# Engineering an antibody Fv against a DUF503 protein

The target was a bacterial DUF503 domain-containing protein: MVIGALRIELYIDGNRSLKGKRQMLRSVIQRVKSRFGNVSISEVDSQDLWQRATIGVSFVSNDAPYVNSVLDQVSGFIESMGIVQIVSRDLEIIHF

The starting Fv had heavy (HC) and light (LC) chains, each numbered sequentially: VH: QVQLVQSGAEVKKPGASVKVSCKAFGYTFTSYRIHWVRQAPGQGLEWVGWINPNSGRTNYAQKFQGRVTMTRDTSISTAYMELSRLRSDDTAVYYCARKDRRRNIIDIWGQGTMVTVSS VL: DIQMTQSPSSVSASVGDRVTIACRASESIGLARNWYQQRPGKAPQLLIYALNFLQSGVPSRFSGSGSGTDFTLTINSLQPEDFATYYCQQSYSRRWTFGGGTKLEIK

In silico complex, binder last:
Amino acid sequence: MVIGALRIELYIDGNRSLKGKRQMLRSVIQRVKSRFGNVSISEVDSQDLWQRATIGVSFVSNDAPYVNSVLDQVSGFIESMGIVQIVSRDLEIIHF
Amino acid sequence: QVQLVQSGAEVKKPGASVKVSCKAFGYTFTSYRIHWVRQAPGQGLEWVGWINPNSGRTNYAQKFQGRVTMTRDTSISTAYMELSRLRSDDTAVYYCARKDRRRNIIDIWGQGTMVTVSS
Amino acid sequence: DIQMTQSPSSVSASVGDRVTIACRASESIGLARNWYQQRPGKAPQLLIYALNFLQSGVPSRFSGSGSGTDFTLTINSLQPEDFATYYCQQSYSRRWTFGGGTKLEIK
């Protein structure tokens, strides 16, 4: 069993409020869930920052290259939305 | 106050192994990944890999897979990098380095350990 | 692995000059684009992270910029302490890579 654990730090340019951040982040999370049916995604840190968000993404499979590929695609999809920027990305592959 | 202190210079023959140590001071050792980066004389920086001191989990650059082993001893706040089947082009300064918790960057470097591989 | 192509490999410049160092990633790396400075005989030090954020204590004459897979380090009004080797680096992938370095020498 292979688990991918991905931590992404986002920068939200031009955001002026926690309410605006939450709306934008909710949109990001929902669109990722819609596109990638088998990933888990949530905000995991930085809840009190206006222009920063920290999200965690996980995916489980039996093939490490495949897990890595799916989580790379999640990252690419987030970037393609054009509403947030990835300022830090950290992926760990865990074998059980 | 925060620092990483590495073991001293080593001279090895081709085919041998070397084990470099990196002792952490002034912070919680198990809370930060330790990266290893090397630099051959007159050359650029080359990433070797990292160890998570809490779990013992590692991630190695493809070039070093099968020749490098990273370990740690949490009781003495020390990380180790062992490189086997040494060849002359492994001659380099080997740095240990602490990854920042939030930013995926190096915030603290050790002083470096010169490893010389010669006949 | 993601290749980081850095240019030029060396540059000769005078105090007060503006110097620009280029880096290109072989694929998309978001803003996970960092610069390290290494003075002779010393360990590298973080200079810029996330494309254009200055590390604490770094003078404002240093700046980063970029678009697509290309990004640059610019030093405005070069100072004597800036003669060093500069490395770009990506931290987007599980496997980090550095550029080949740019040695900045006094003319």
């Amino acid at each position: 069993m292979v688990i991918g654990a991905l931590r992404i730090e986002l920068y939200i340019d031009g955001n002026r409020s926690l309410k605006g951040k939450r709306q934008m982040l909710r949109s990001v999370i929902q669109r990722v869930k819609s596109r990638f049916g088998n990933v888990s995604i949530s905000e995991v840190d930085s809840q009190d920052l206006w222009q920063r968000a920290t999200i965690g993404v996980s995916f489980v499979s039996n093939d490490a290259p495949y897990v890595n590929s799916v989580l790379d695609q999640v990252s690419g999809f987030i970037e393609s939305m054009g509403i947030v920027q990835i300022v830090s990305r950290d992926l760990e592959i865990i074998h059980f | 106050q925060v620092q990483l202190v590495q073991s001293g210079a080593e001279v090895k023959k081709p085919g041998a192994s070397v084990k470099v140590s990196c002792k952490a001071f002034g912070y919680t050792f198990t809370s930060y990944r330790i990266h290893w980066v090397r630099q051959a004389p007159g050359q650029g920086l080359e990433w070797v890999g990292w160890i998570n001191p809490n779990s013992g989990r590692t991630n190695y650059a493809q070039k070093f897979q099968g020749r490098v082993t990273m370990t740690r001893d949490t009781s003495i706040s020390t990380a180790y990098m062992e490189l086997s089947r040494l060849r002359s082009d492994d001659t380099a300064v080997y740095y240990c380095a602490r990854k920042d918790r939030r930013r995926n960057i190096i915030d603290i470097w050790g002083q470096g350990t010169m490893v010389t591989v010669s006949s | 692995d993601i290749q980081m192509t850095q240019s030029p490999s060396s540059v000769s410049a005078s105090v007060g000059d503006r110097v620009t160092i280029a880096c290109r990633a072989s694929e998309s790396i978001g803003l996970a684009r960092n610069w390290y400075q290494q003075r002779p005989g010393k360990a590298p030090q973080l200079l810029i992270y996330a494309l254009n954020f200055l590390q604490s204590g770094v003078p404002s004459r240093f700046s980063g910029s970029g678009s697509g897979t290309d990004f640059t380090l610019t030093i405005n009004s070069l100072q004597p302490e800036d003669f060093a080797t500069y490395y770009c680096q990506q931290s987007y992938s599980r496997r980090w890579t550095f550029g080949g370095g740019t040695k900045l020498e006094i003319k």

All structures and binding changes described here were computational predictions, not experimental observations.

## The light-chain loops and neighbouring CDR-H3

The first mutant, LC G30->N + LC L31->N + LC Y92->P, was predicted to be a far weaker binder than the starting design, which remained the incumbent. LC L31 had paired backbones with target I86, and LC Y92 had hydrogen-bonded to target E79 and R89. Proline lacks both a hydroxyl and a backbone NH, but the mutant could not be placed reliably, leaving the cause uncertain.

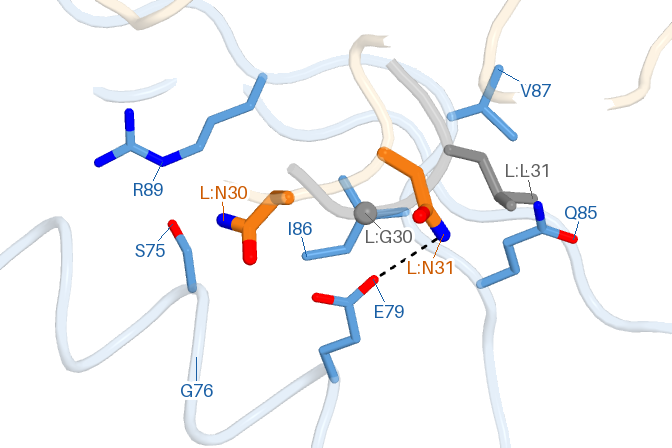
LC L31->N + LC G30->N near target E79 and I86, with old side chains gray, new ones orange and target residues blue. In every panel, a dashed line is a polar contact in that particular model; the text goes by what most predictions agree on, which may be fewer bonds.

HC R103->F + LC A32->V + LC S91->T was expected to raise affinity greatly. Where their predecessors had only grazed the surface, HC F103 packed against target E9 and S88, and LC V32 against target I86, V87 and S88. LC T91 stayed peripheral. Added packing plausibly explained the gain, and all three substitutions were carried forward.

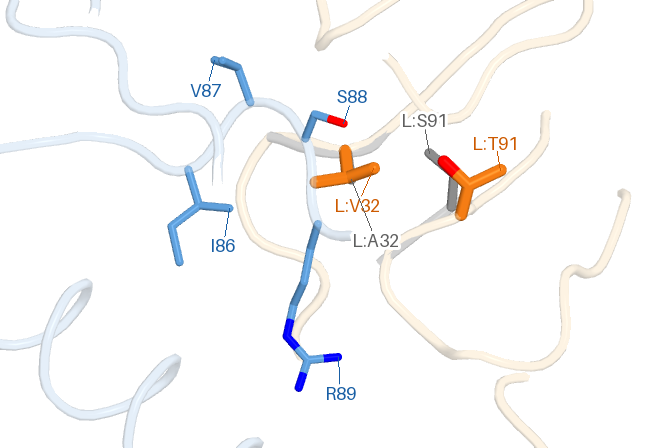
LC A32->V + LC S91->T beside target I86 through R89.

The Fv bearing HC F103->D + LC T91->S + LC W96->F was modelled to bind worse than the new incumbent. The aspartate traded packing for a salt bridge to target R52 and a backbone hydrogen bond to target S88, while hydrogen bonds elsewhere disappeared. Neither light-chain position had much contact before or after.

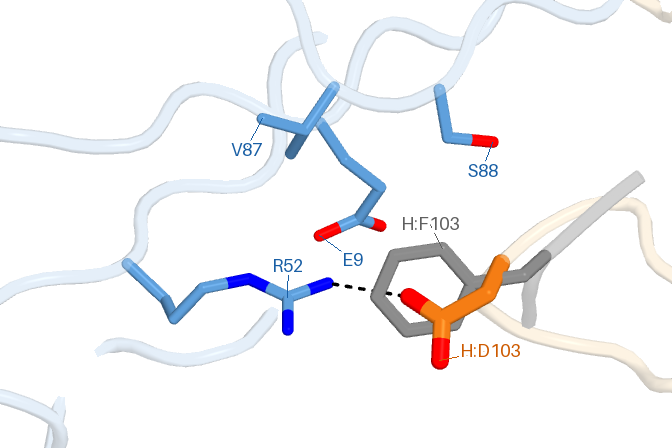
HC F103->D near target E9, R52 and S88.

For LC Y92->F + LC S93->T + LC R94->D, the computed outlook was strongly negative. Removing the tyrosine hydroxyl removed its bond to target E79. The short aspartate scarcely reached target L91 and I93, suggesting that the long arginine had been useful for covering these hydrophobic residues.

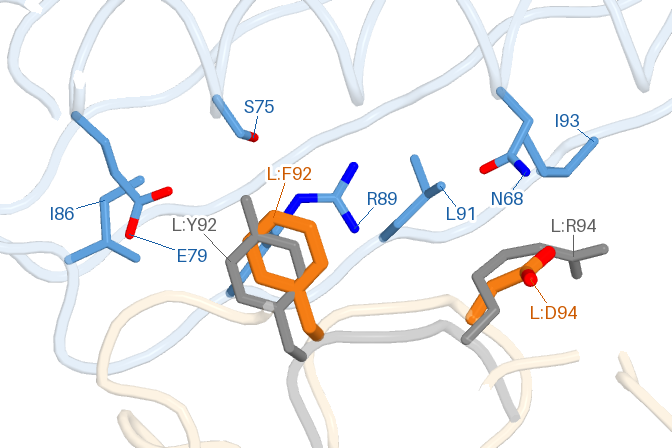
LC Y92->F + LC R94->D near target E79, R89, L91 and I93.

## The heavy-chain loops and the acidic residues

With HC R57->W + HC N104->Y + LC S28->H, the predicted interaction suffered badly. HC R57 had formed a salt bridge with target E92, and HC N104 had hydrogen-bonded to target S88 and R89. Bulky rings may have suited these polar sites poorly, although no dependable structure emerged.

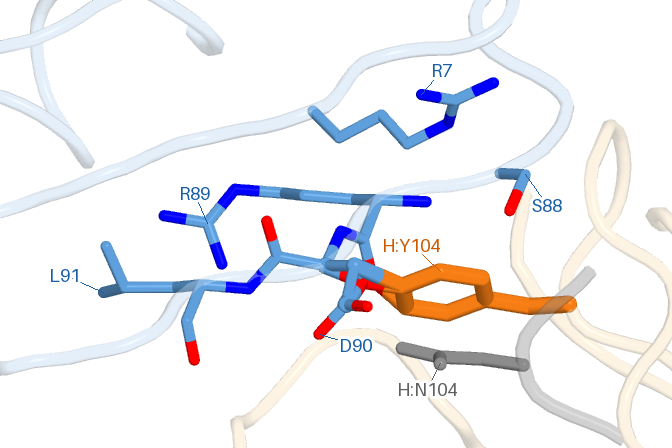
HC N104->Y beside target S88, R89 and D90.

Against the incumbent, HC R57->Q + HC F103->L + LC F53->L was predicted to be the weaker binder. Neutral glutamine gave up the salt bridge to target E92 and the packing against target I94. That seemed the likeliest cost, since HC L103 preserved the phenylalanine's contacts and LC F53 had been marginal.

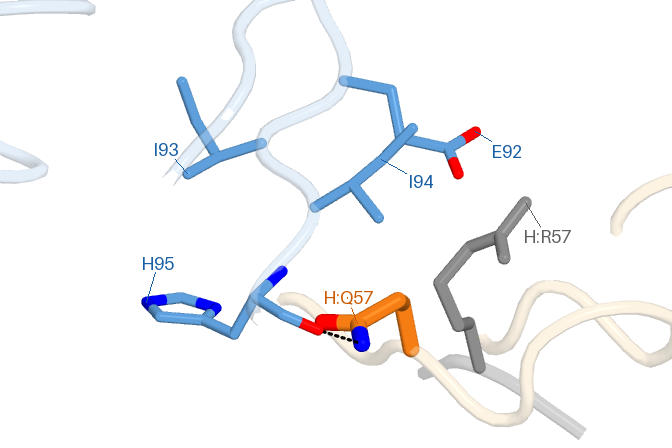
HC R57->Q near target E92 and I94.

HC W50->K + HC R102->K + HC N104->K was expected to lower affinity sharply. HC K50 and HC K104 both formed salt bridges with target D90, but the tryptophan's packing against target E92 and the asparagine's hydrogen bonds vanished. HC K104 also approached the like-charged target R7, and HC K102 disengaged. Extra ion pairs apparently could not replace a close fit.

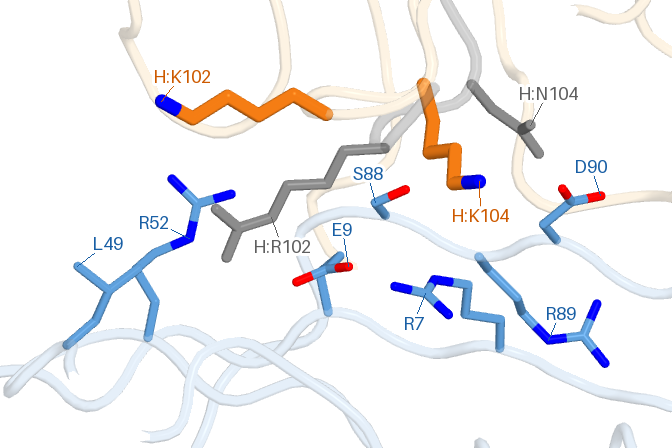
HC R102->K + HC N104->K near target R7, E9 and D90.

The Fv carrying HC R102->P + HC F103->L + LC L31->M was modelled to bind about as well as the incumbent, which was retained. Proline surrendered the arginine's bonds to target E9 and S46, HC L103 sat loosely, and LC M31 made a backbone bond to target E79 instead of I86. New contacts, from LC Y49 to target R52 and LC F53 to target V87, may have compensated.

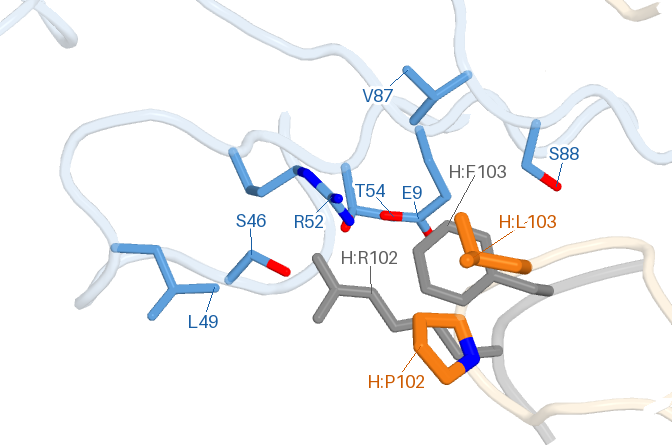
HC R102->P + HC F103->L near target E9, S46 and S88.

## CDR-L1 and CDR-H3 along the target strand

The computed outlook for HC F103->Y + LC L31->M + LC V32->T was negative. Tyrosine kept the ring's packing and added a hydrogen bond to target R52, while methionine matched leucine's contacts. Threonine, shaped like valine but polar, no longer packed against target I86 and V87, a plausible source of the decline.

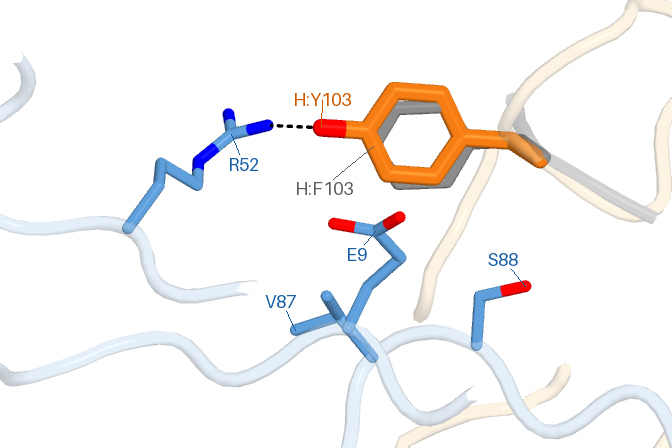
HC F103->Y near target E9, R52 and S88.

Predicted binding suffered severely with HC K99->L + HC R102->Y + LC S93->G. The heavy-chain substitutions removed salt bridges to target D90 and E9, respectively, while the glycine stayed peripheral. Because the bridge to target E9 had been expendable in the HC P102 mutant, losing HC K99 was the more likely culprit.

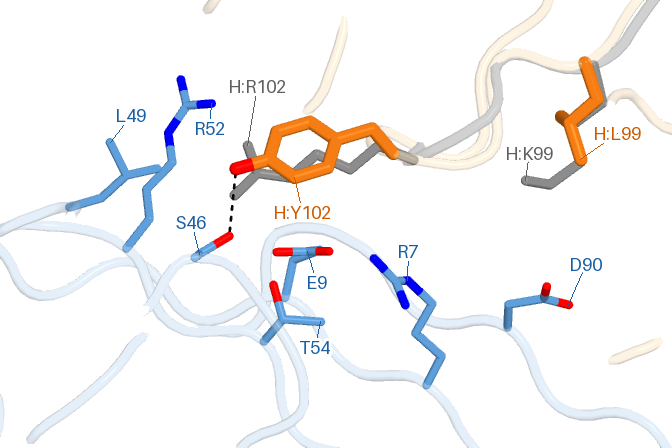
HC R102->Y + HC K99->L near target E9, S46 and D90.

Compared with the incumbent, HC F103->N + LC L31->I + LC V32->T was predicted to be much weaker. Asparagine lost the packing against target E9, isoleucine lost the backbone pairing with target I86, and threonine made no lasting contact. The hydrophobic side chains of this strand again seemed a poor match for threonine.

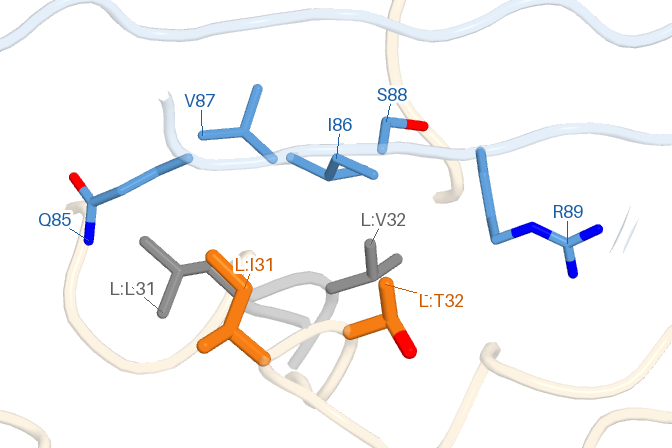
LC L31->I + LC V32->T beside target Q85 through S88.

HC R102->K + LC G30->S + LC N52->K was expected to raise affinity. Glycine had offered only a backbone bond to target E79, whereas serine hydrogen-bonded to that residue and to the backbone of target I86, against which it also packed. HC K102 lost the salt bridge to target E9 but kept the bond to target S46, added one to target S88 and avoided the positive target R52. LC K52 merely brushed target Y11. The individual contributions could not be separated, and this mutant became the incumbent.

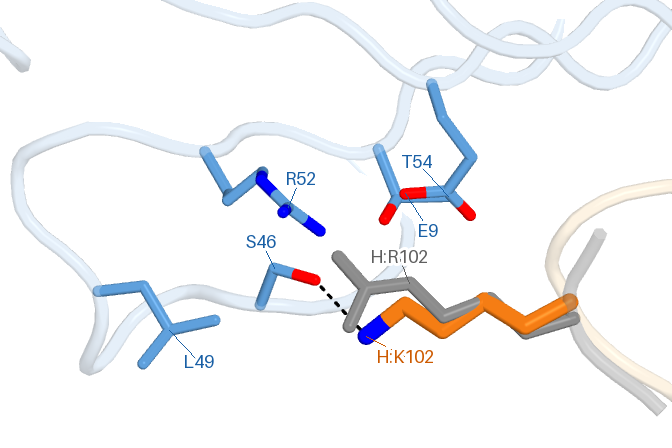
HC R102->K near target E9, S46 and R52.

## The strand contacts and the residues around them

The Fv bearing LC L31->M + LC R33->L + LC L51->A was modelled to hold the target about as well as the incumbent, and was not adopted. Methionine reproduced leucine's packing against target Q85 and V87 and its backbone pairing with target I86. The other positions had no steady contact in either form.

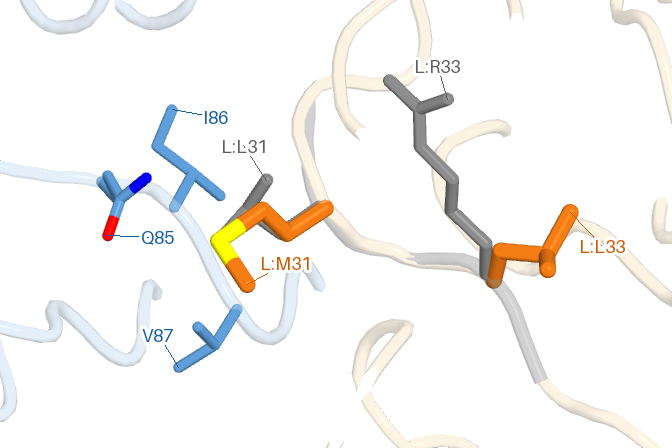
LC L31->M + LC R33->L near target Q85, I86 and V87.

For HC R57->H + LC S30->K + LC A50->I, the computed outlook was very poor. Histidine lost the salt bridge to target E92. Lysine gained one to target E79, but the bonds from LC S30 and LC L31 to the target I86 backbone disappeared. Isoleucine still touched target V87, though the larger light-chain side chains may have displaced CDR-L1.

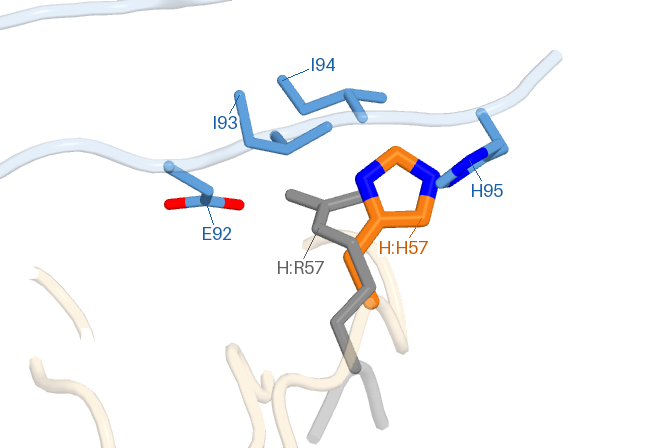
HC R57->H near target E92 and I94.

The predicted interaction also suffered greatly with HC N104->Y + LC F53->H + LC T91->S. Tyrosine still lay against target D90 but lacked the asparagine's bond to the target R89 backbone. Histidine lost the packing that LC F53 now made against target Y11, and serine remained marginal. Either lost contact could have mattered.

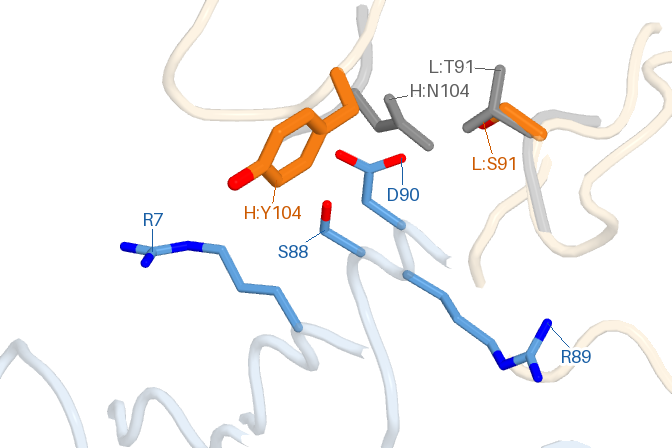
HC N104->Y + LC T91->S near target R89 and D90.

Relative to the incumbent, HC I106->L + LC L31->M + LC R33->L was predicted to be the weaker binder. Methionine kept its packing but lost the backbone pairing with target I86, and the other positions stayed out of steady contact. Since the HC P102 mutant had tolerated that same loss, the contacts did not fully explain the result.

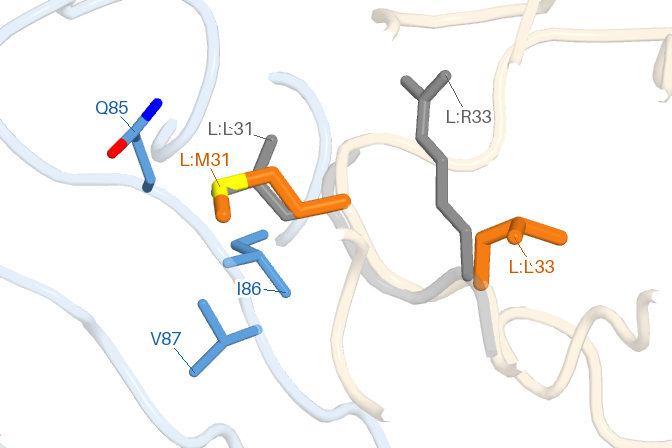
LC L31->M + LC R33->L beside target Q85, I86 and V87.

## The whole interface

The best design, predicted to bind far better than the starting Fv, carried HC R102->K + HC R103->F + LC G30->S + LC A32->V + LC N52->K + LC S91->T: VH: QVQLVQSGAEVKKPGASVKVSCKAFGYTFTSYRIHWVRQAPGQGLEWVGWINPNSGRTNYAQKFQGRVTMTRDTSISTAYMELSRLRSDDTAVYYCARKDRKFNIIDIWGQGTMVTVSS VL: DIQMTQSPSSVSASVGDRVTIACRASESISLVRNWYQQRPGKAPQLLIYALKFLQSGVPSRFSGSGSGTDFTLTINSLQPEDFATYYCQQTYSRRWTFGGGTKLEIK

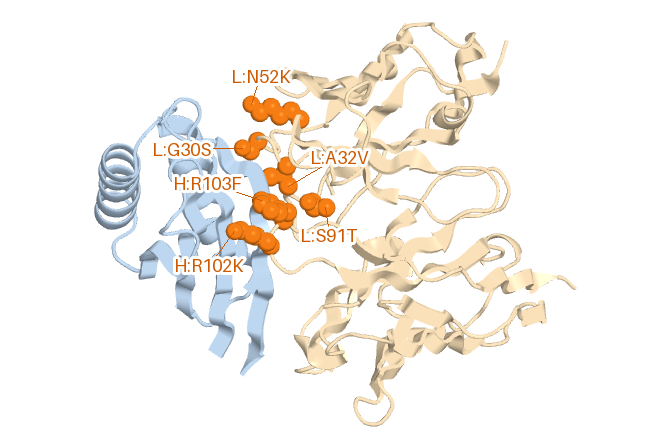
The final complex, with the target pale blue, the binder pale orange and side chains that differ from the start as orange spheres.

The predictions favored a binder that followed the target strand from Q85 to I94 and matched its changing chemistry. Around target I86 and V87, this meant hydrophobic packing from LC V32, LC A50 and LC L31, where methionine was sometimes tolerated, alongside the small hydrogen-bonding LC S30. Further along, HC N104 and LC Y92 held target R89, while the long LC R94 covered target L91 and I93. Acidic residues called for positive partners: HC R33 and HC K99 for target D90, and HC R57, with packing from HC W50, for target E92. Beside the strand, the rings of HC F103 and LC F53 covered target E9 and Y11, whereas HC position 102 appeared more permissive.

Because substitutions always came in groups, these preferences remained inferences. The predictions disfavored mutants that neutralized HC R57 or HC K99, enlarged HC N104, made LC V32 polar or made LC R94 acidic, as well as those that gained a salt bridge at the expense of established packing and backbone hydrogen bonds.